Q: The target is ribose 5-phosphate isomerase B, with this sequence: MKLAIGADHAGFPLKEEVREFVKRLGHEVDDLGAYSAEPSDYPDFAEKVGLALIEGRAERGILICGSGVGVNVAANKLPGVRACMCHDTYSAHQGVEHDNMNVLVLGARIIGPALAFDLVTSFLNAAFQSQVERYTRRLNKVYAIEARYMPGSKKA

The starting design is an 89-residue minibinder: HHDDEEYLEKLEELAEAFDAIEEYFEENPEKDGNEIYSTYKEIFKYLKKYLDEQIKALRSGDEDIDYLKLRIAIALYRRKVKRFRKQFL

A model of the two together, with the target as the first chain:
């Protein structure tokens, strides 16, 4: 699977371990930074990963920061991104299966590599169950909200 | 002016797809009881408004075009058309 991965400085060490892990599983990984532990701003990486998904350069994304909260909020500002912070394996696969989650968010201050690898495995092995009518219906309502509130063409 | 003609071509292809989908909606009013189908009608209604505005702006040489937003919209609109066609066409 083609993946995009990003992290700020707080998530950088865990990002490197997750990147190596998913490569060992046979995935293609686009590393969109950060590339060091120097202080950086999580919205920049949320945007880079989100754009990679929107433009079809990656199928799924992984975002890592300190707690995961801020980068999760930022990622969901991009249309076509469905990001969720998951620190349990049930959420990591159920979010894909029911809600077509396409970005997994992790907090490097919350979890270590062992749990991160289980979460990433759960996330990547899951598929959206599009044949289940209620999942498609509810997801379409999410898309309708997104379309309804998409800003017009005018610049502010 | 970066690739305005290419963007216009992509938007015009989408406009043709939207016209075909609107014709399908008009030919199949009995399906309005299907909430997935009726939600697609709402989605395409809002997407069409933005699409038409961008075509007009590109044809007139408008300098206020947000090309990042336009590129995002083209990618998302293509996916919506593809999903609809798989399900109903």
């Amino acid at each position: 699977m083609k993946l995009a991965i990003g992290a700020d400085h707080a998530g950088f060490p865990l990002k490197e371990e997750v990147r190596e892990f998913v490569k060992r599983l046979g995935h293609e990984v686009d590393d969109l930074g950060a590339y060091s532990a120097e202080p950086s701003d999580y919205p920049d990486f949320a945007e880079k990963v989100g754009l990679a998904l929107i433009e079809g350069r990656a199928e799924r994304g992984i975002l890592i920061c300190g707690s995961g909260v801020g980068v999760n909020v930022a990622a969901n500002k991009l249309p076509g991104v469905r990001a969720c912070m998951c620190h349990d394996t049930y959420s990591a696969h159920q979010g894909v299966e029911h809600d077509n989650m396409n970005v997994l968010v992790l907090g490097a201050r919350i979890i270590g590599p062992a749990l991160a690898f289980d979460l990433v495995t759960s996330f990547l092995n899951a598929a959206f169950q599009s044949q289940v009518e209620r999942y498609t219906r509810r997801l379409n309502k999410v898309y309708a909200i997104e379309a309804r509130y998409m800003p017009g063409s005018k610049k502010a | 002016h970066h690739d305005d003609e290419e963007y216009l071509e992509k938007l015009e292809e989408l406009a043709e797809a939207f016209d075909a989908i609107e014709e399908y909606f008009e030919e199949n009013p009995e399906k309005d009881g299907n909430e997935i189908y009726s939600t697609y009608k709402e989605i395409f209604k809002y997407l069409k408004k933005y699409l038409d505005e961008q075509i007009k702006a590109l044809r007139s040489g408008d300098e206020d075009i947000d090309y990042l937003k336009l590129r995002i919209a083209i990618a998302l609109y293509r996916r919506k058309v593809k999903r609809f066609r798989k399900q109903f066409l």

Where is the site on the target?

A: It takes in a helical patch from L51 to E55, the loop residue P79, a helix running from E133 to R148, and the loop from M150 to K155. All structures and binding effects here are computed, and none has been checked by experiment.

Q: What does Y to D at position 46, in the binder's second helix, do?

A: Predicted binding is reduced, so the starting design remains the running best. Neither it nor the variant can be placed reliably on the target, which leaves no contacts to explain the difference.

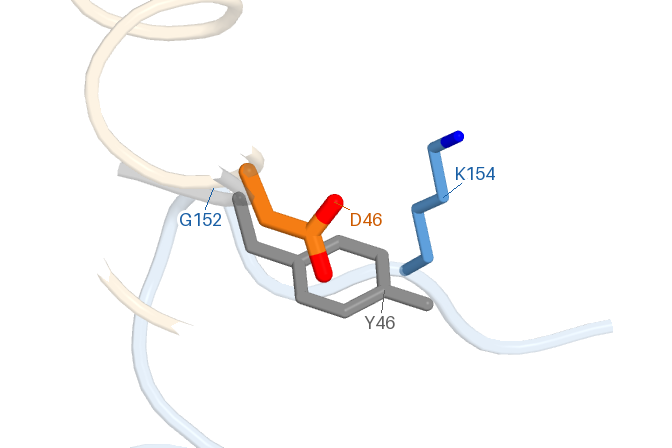
Y to D at position 46 near target G152 and K154, with the old binder laid onto the new pose, the old side chain gray, the new one orange and target residues blue. Only one of the repeated predictions is pictured each time, with dashes for its possible hydrogen bonds; a bond that most other predictions lack is treated as absent in the text.

Q: And Y to H at position 50, in the same helix?

A: The modelled interface improves greatly, and this variant becomes the running best. The binder now has a well-defined placement, with its H50 resting against target M150 and hydrogen bonding to that residue's backbone. The smaller ring, whose nitrogens can donate or accept hydrogen bonds, may fit this loop better than tyrosine.

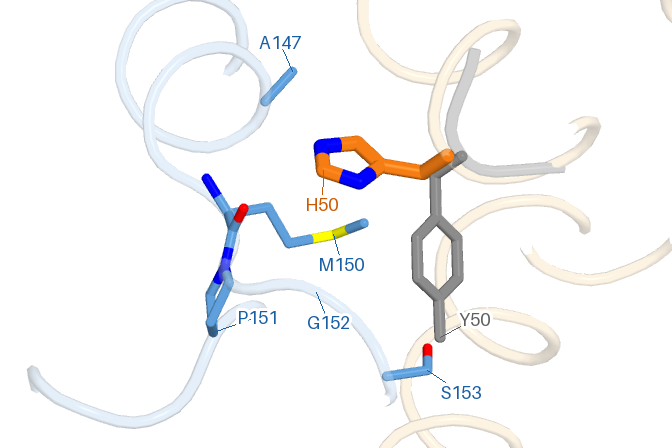
Y to H at position 50, with target A147 and M150 to S153.

Q: What about L to I at position 76, in the third helix?

A: Predicted binding is essentially unchanged, and leucine stays. Both side chains lie against target P79, so this nonpolar contact seems to tolerate either branching pattern.

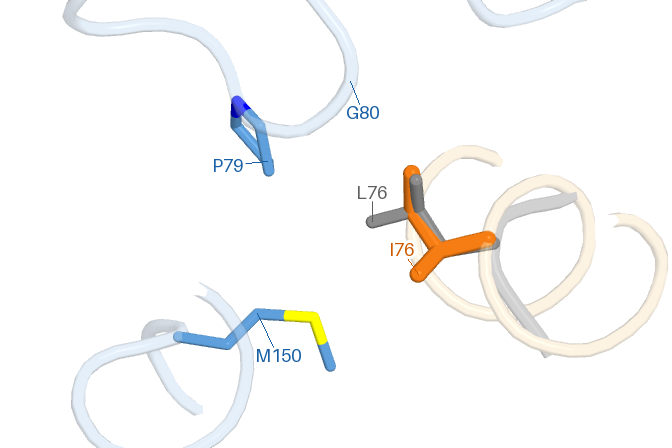
L to I at position 76, beside target P79, G80 and M150.

Q: How does R to D at position 71, also in the third helix, fare?

A: It comes out behind in the prediction. Binder R71 forms a salt bridge with target E55, whereas aspartate finds no lasting contact. Losing that charge pair, and putting an acid near a glutamate, probably accounts for the cost.

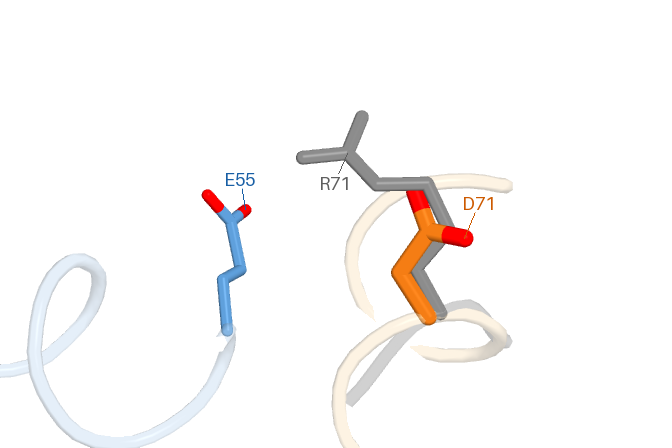
R to D at position 71, with target E55.

Q: What follows from I to F at position 43, in the second helix?

A: The modelled interface deteriorates sharply. Isoleucine sits against target Y143 and A144; phenylalanine also reaches N140, but neighbouring contacts shift. Binder E35 loses its packing and salt bridge with target K141, and binder I36 its backbone hydrogen bond to target N140. New contacts from binder T39 and Y40 do not compensate, suggesting that the bulky ring disturbs how the helices meet.

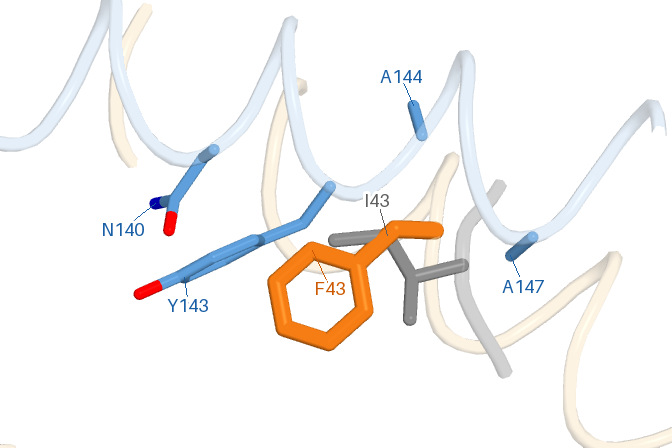
I to F at position 43, with target N140, Y143, A144 and A147.

Q: And Y to L at position 77, in the third helix?

A: Predicted binding is reduced. Tyrosine touches target M150, which the shorter leucine apparently cannot reach consistently. Binder L76 picks up target I54, but the backbone bond from binder I36 to target N140 disappears.

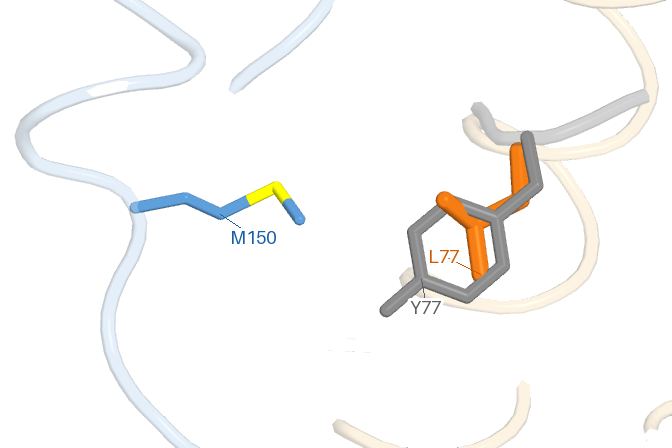
Y to L at position 77, near target M150.

Q: What does R to F at position 79, further along that helix, do?

A: This variant falls behind in the prediction. Arginine lies against target I54 and hydrogen bonds to the backbone of L53 and I54. Phenylalanine cannot make those bonds and meets target Y143 instead; a rigid, nonpolar ring may be poorly suited here.

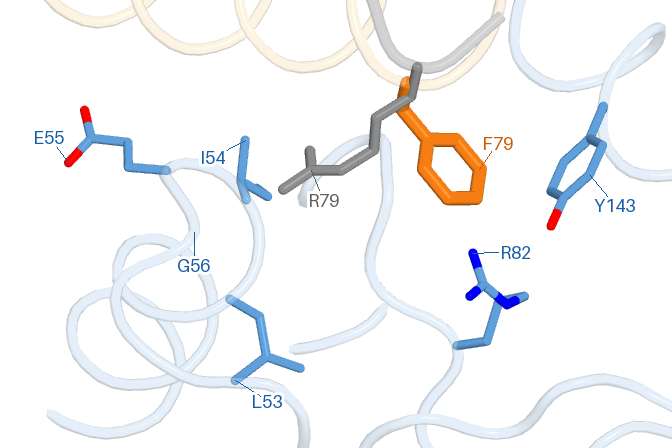
R to F at position 79, with target L53 to G56, R82 and Y143.

Q: How about Y to F at position 40, in the second helix?

A: Predicted binding is improved, and F40 joins H50 in the running best. Either ring contacts target N140. With the hydroxyl gone, binder T39 gains contact with target K141 and binder R83 hydrogen bonds to target N140, although binder E42 loses its salt bridge to target R148. The benefit may come from letting neighbours settle against the target helix.

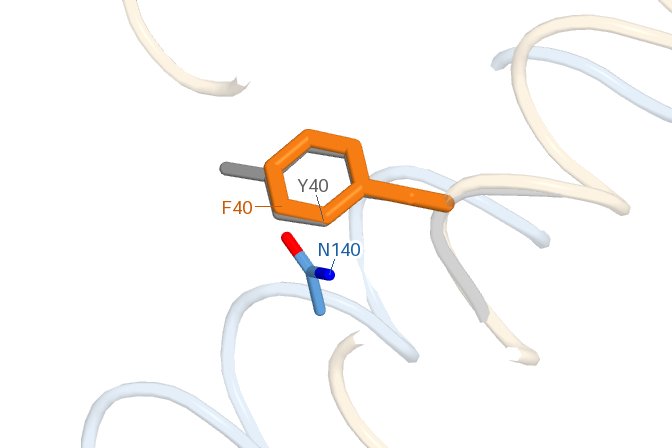
Y to F at position 40, beside target N140.

Q: What happens with R to Q at position 79?

A: The prediction is about level, so arginine stays. Glutamine gives up the contacts with target L53 and I54 and only grazes target R82 and Y143. Arginine's hydrogen bonds therefore look dispensable, and their loss alone is unlikely to explain the phenylalanine result.

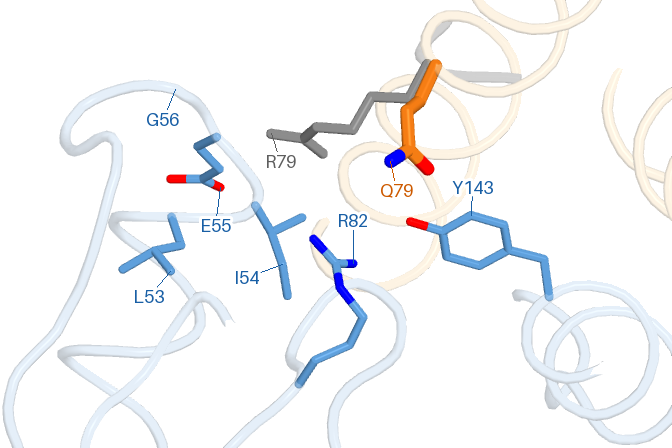
R to Q at position 79, with target L53 to G56, R82 and Y143.

Q: And Q to T at position 54, in the second helix?

A: The modelled interface improves, and T54 is carried forward with F40 and H50. Glutamine simply touches target S153, while threonine hydrogen bonds to it. Binder H50 moves its hydrogen bond from the backbone of target M150 to that of P151 and gains contact with G152, and binder L76 meets target M150. A closer fit along the loop plausibly outweighs the lost salt bridge between binder D62 and target K154.

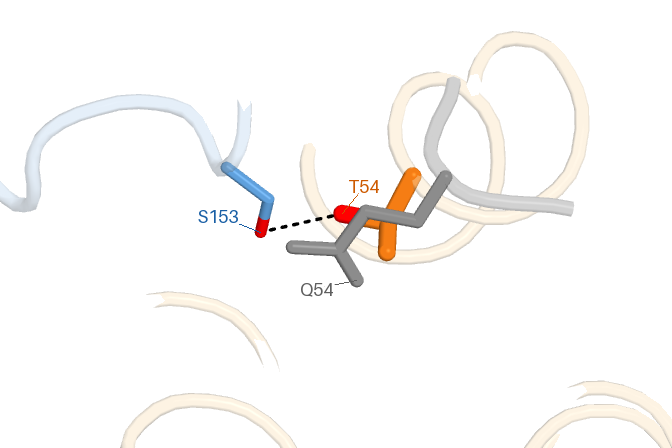
Q to T at position 54, with target S153.

Q: What does Y to D at position 46 do in this running best?

A: Predicted binding is greatly reduced. Both residues contact target A147 and R148, and the variant even adds salt bridges to R148 from binder D46 and E42. The contacts alone do not explain the drop; perhaps charge pairs cannot replace the broad surface of an aromatic ring.

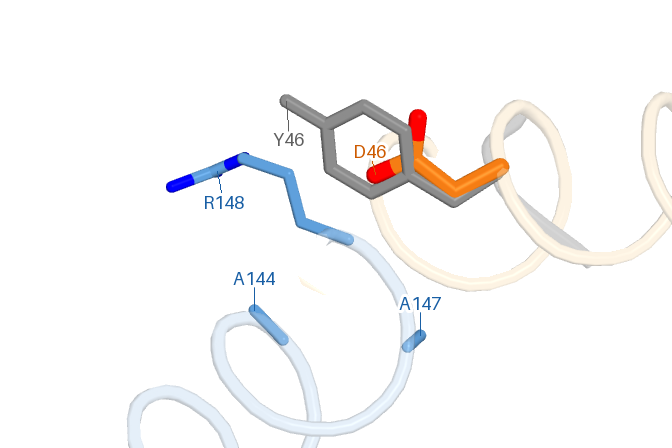
Y to D at position 46, with target A144, A147 and R148.

Q: How does A to I at position 73, in the third helix, turn out?

A: It comes out far behind in the prediction. Alanine just brushes target M150 and S153, while isoleucine presses against S153. Despite some gains elsewhere, binder H50 loses its contact with target M150 and its bond to P151, and binder T39 loses target K141. The added bulk seems to crowd the target loop.

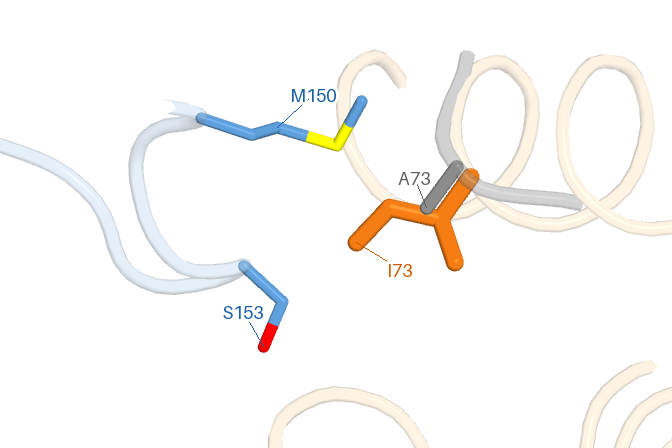
A to I at position 73, near target M150 and S153.

Q: What about K to D at position 69, a turn earlier?

A: The modelled interface deteriorates markedly. Lysine runs along target S153 and hydrogen bonds to the backbone of K154. Aspartate hardly reaches target G152 and S153, and binder H50 loses its contact with G152. The short acid probably lacks both the reach and the hydrogen bond donor needed here.

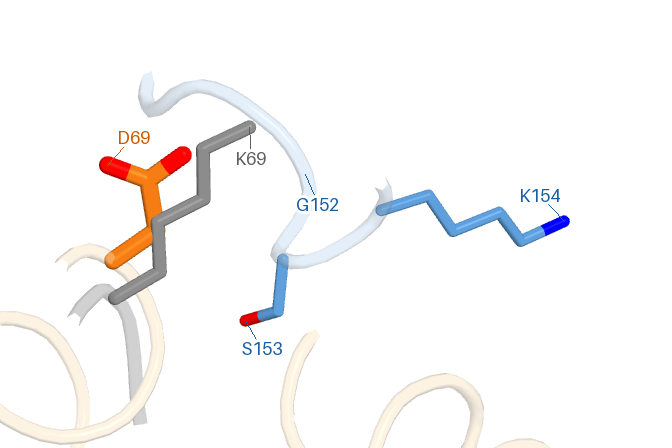
K to D at position 69, with target G152, S153 and K154.

Q: And D to P at position 64, in the loop before the third helix?

A: Predicted binding is reduced. The main chain keeps its hydrogen bond with the backbone of target K155, and proline adds packing against that residue, so the contacts offer no clear cause. Proline's rigidity may strain the binder's loop.

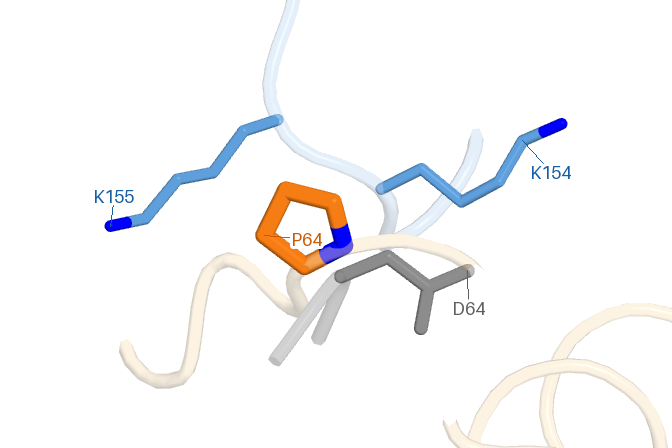
D to P at position 64, beside target K154 and K155.

Q: What comes of I to L at position 36, in the second helix?

A: The modelled interface deteriorates. Isoleucine touches target E133, T136 and R137. Leucine keeps T136 and the backbone hydrogen bond to target N140, but trades E133 and R137 for packing against N140. Since the two side chains are isomers, shape is the likely reason.

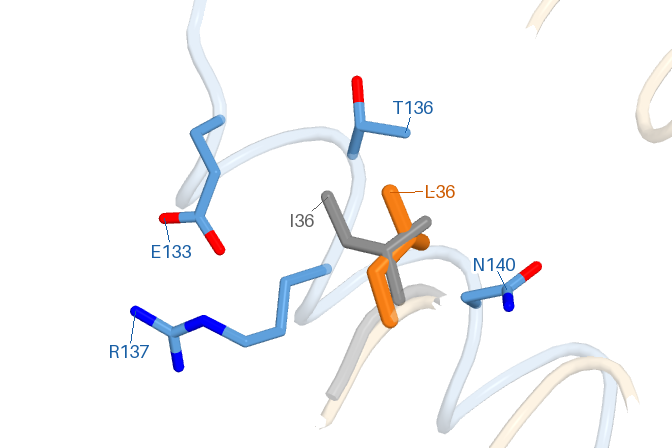
I to L at position 36, with target E133, T136, R137 and N140.

Q: And T to I at position 39, one turn along?

A: Predicted binding is roughly unchanged, and threonine is retained. Both sit against target N140 and K141, so the hydroxyl seems unnecessary. Binder I36 loses its bond to target N140, and binder R83 switches its bond from target N140 to Y143 while nearing the like-charged target R82, with little net effect.

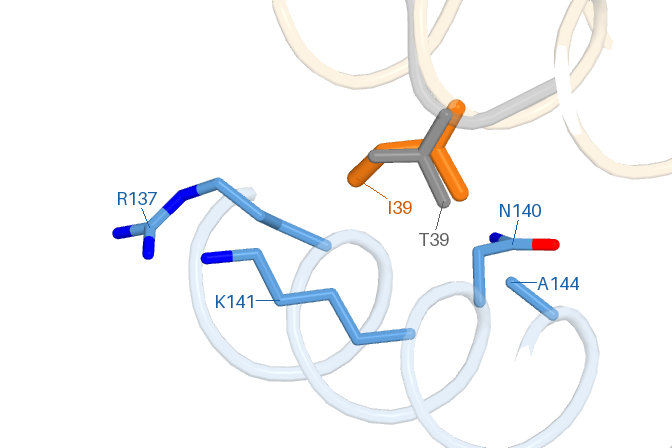
T to I at position 39, with target R137, N140, K141 and A144.

Q: How does K to T at position 69 fare?

A: It comes out behind in the prediction. Threonine keeps the contact with target S153 but not the bond to the K154 backbone, and binder H50 again loses target G152. As with aspartate, this points to lysine's length and amino group; retaining some packing may be why threonine costs less.

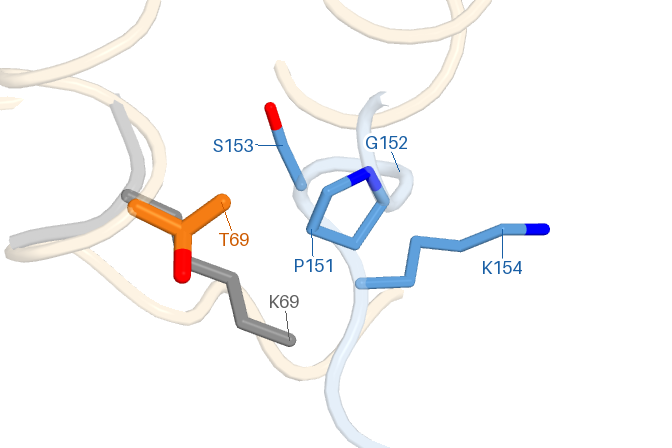
K to T at position 69, with target P151 to K154.

Q: Which design is best overall?

A: The one combining Y to H at position 50, Y to F at position 40 and Q to T at position 54. It is far ahead of the start in the prediction, with a confidently modelled interface. Its sequence is: HHDDEEYLEKLEELAEAFDAIEEYFEENPEKDGNEIYSTFKEIFKYLKKHLDETIKALRSGDEDIDYLKLRIAIALYRRKVKRFRKQFL

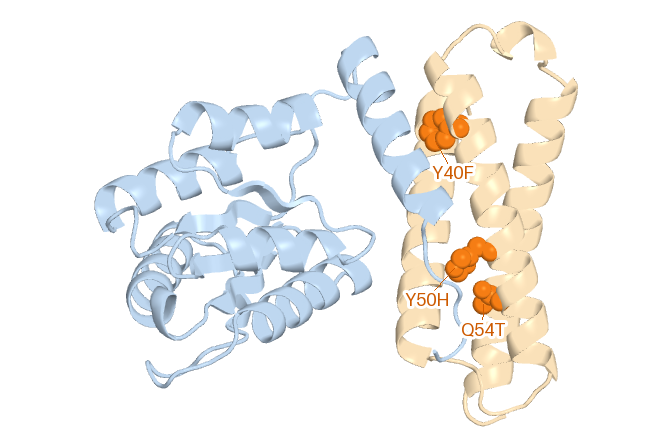
The whole final complex, with the target pale blue, the binder pale orange and side chains that differ from the start as orange spheres.

Q: What does this target want from a binder?

A: Along the target's M150 to K155 loop, the predictions favor hydrogen bonding side chains of the appropriate length: binder H50, T54 and the long K69. They also favor a small alanine at position 73 and tyrosine over leucine at 77.

Against the target's E133 to R148 helix, they favor closely fitted nonpolar and aromatic surfaces from binder I36, F40, I43 and Y46. At the other helical patch, binder R71 supplies a positive partner for target E55. There is some latitude on the binder, with isoleucine tolerated at 39 or 76 and glutamine at 79.

The predictions argue against extra bulk at binder positions 43 and 73, aspartate at 46, 69 or 71, threonine at 69, leucine at 36, phenylalanine at 79 and proline at 64. They favor preserving the fit of the whole surface over adding an individual contact or salt bridge.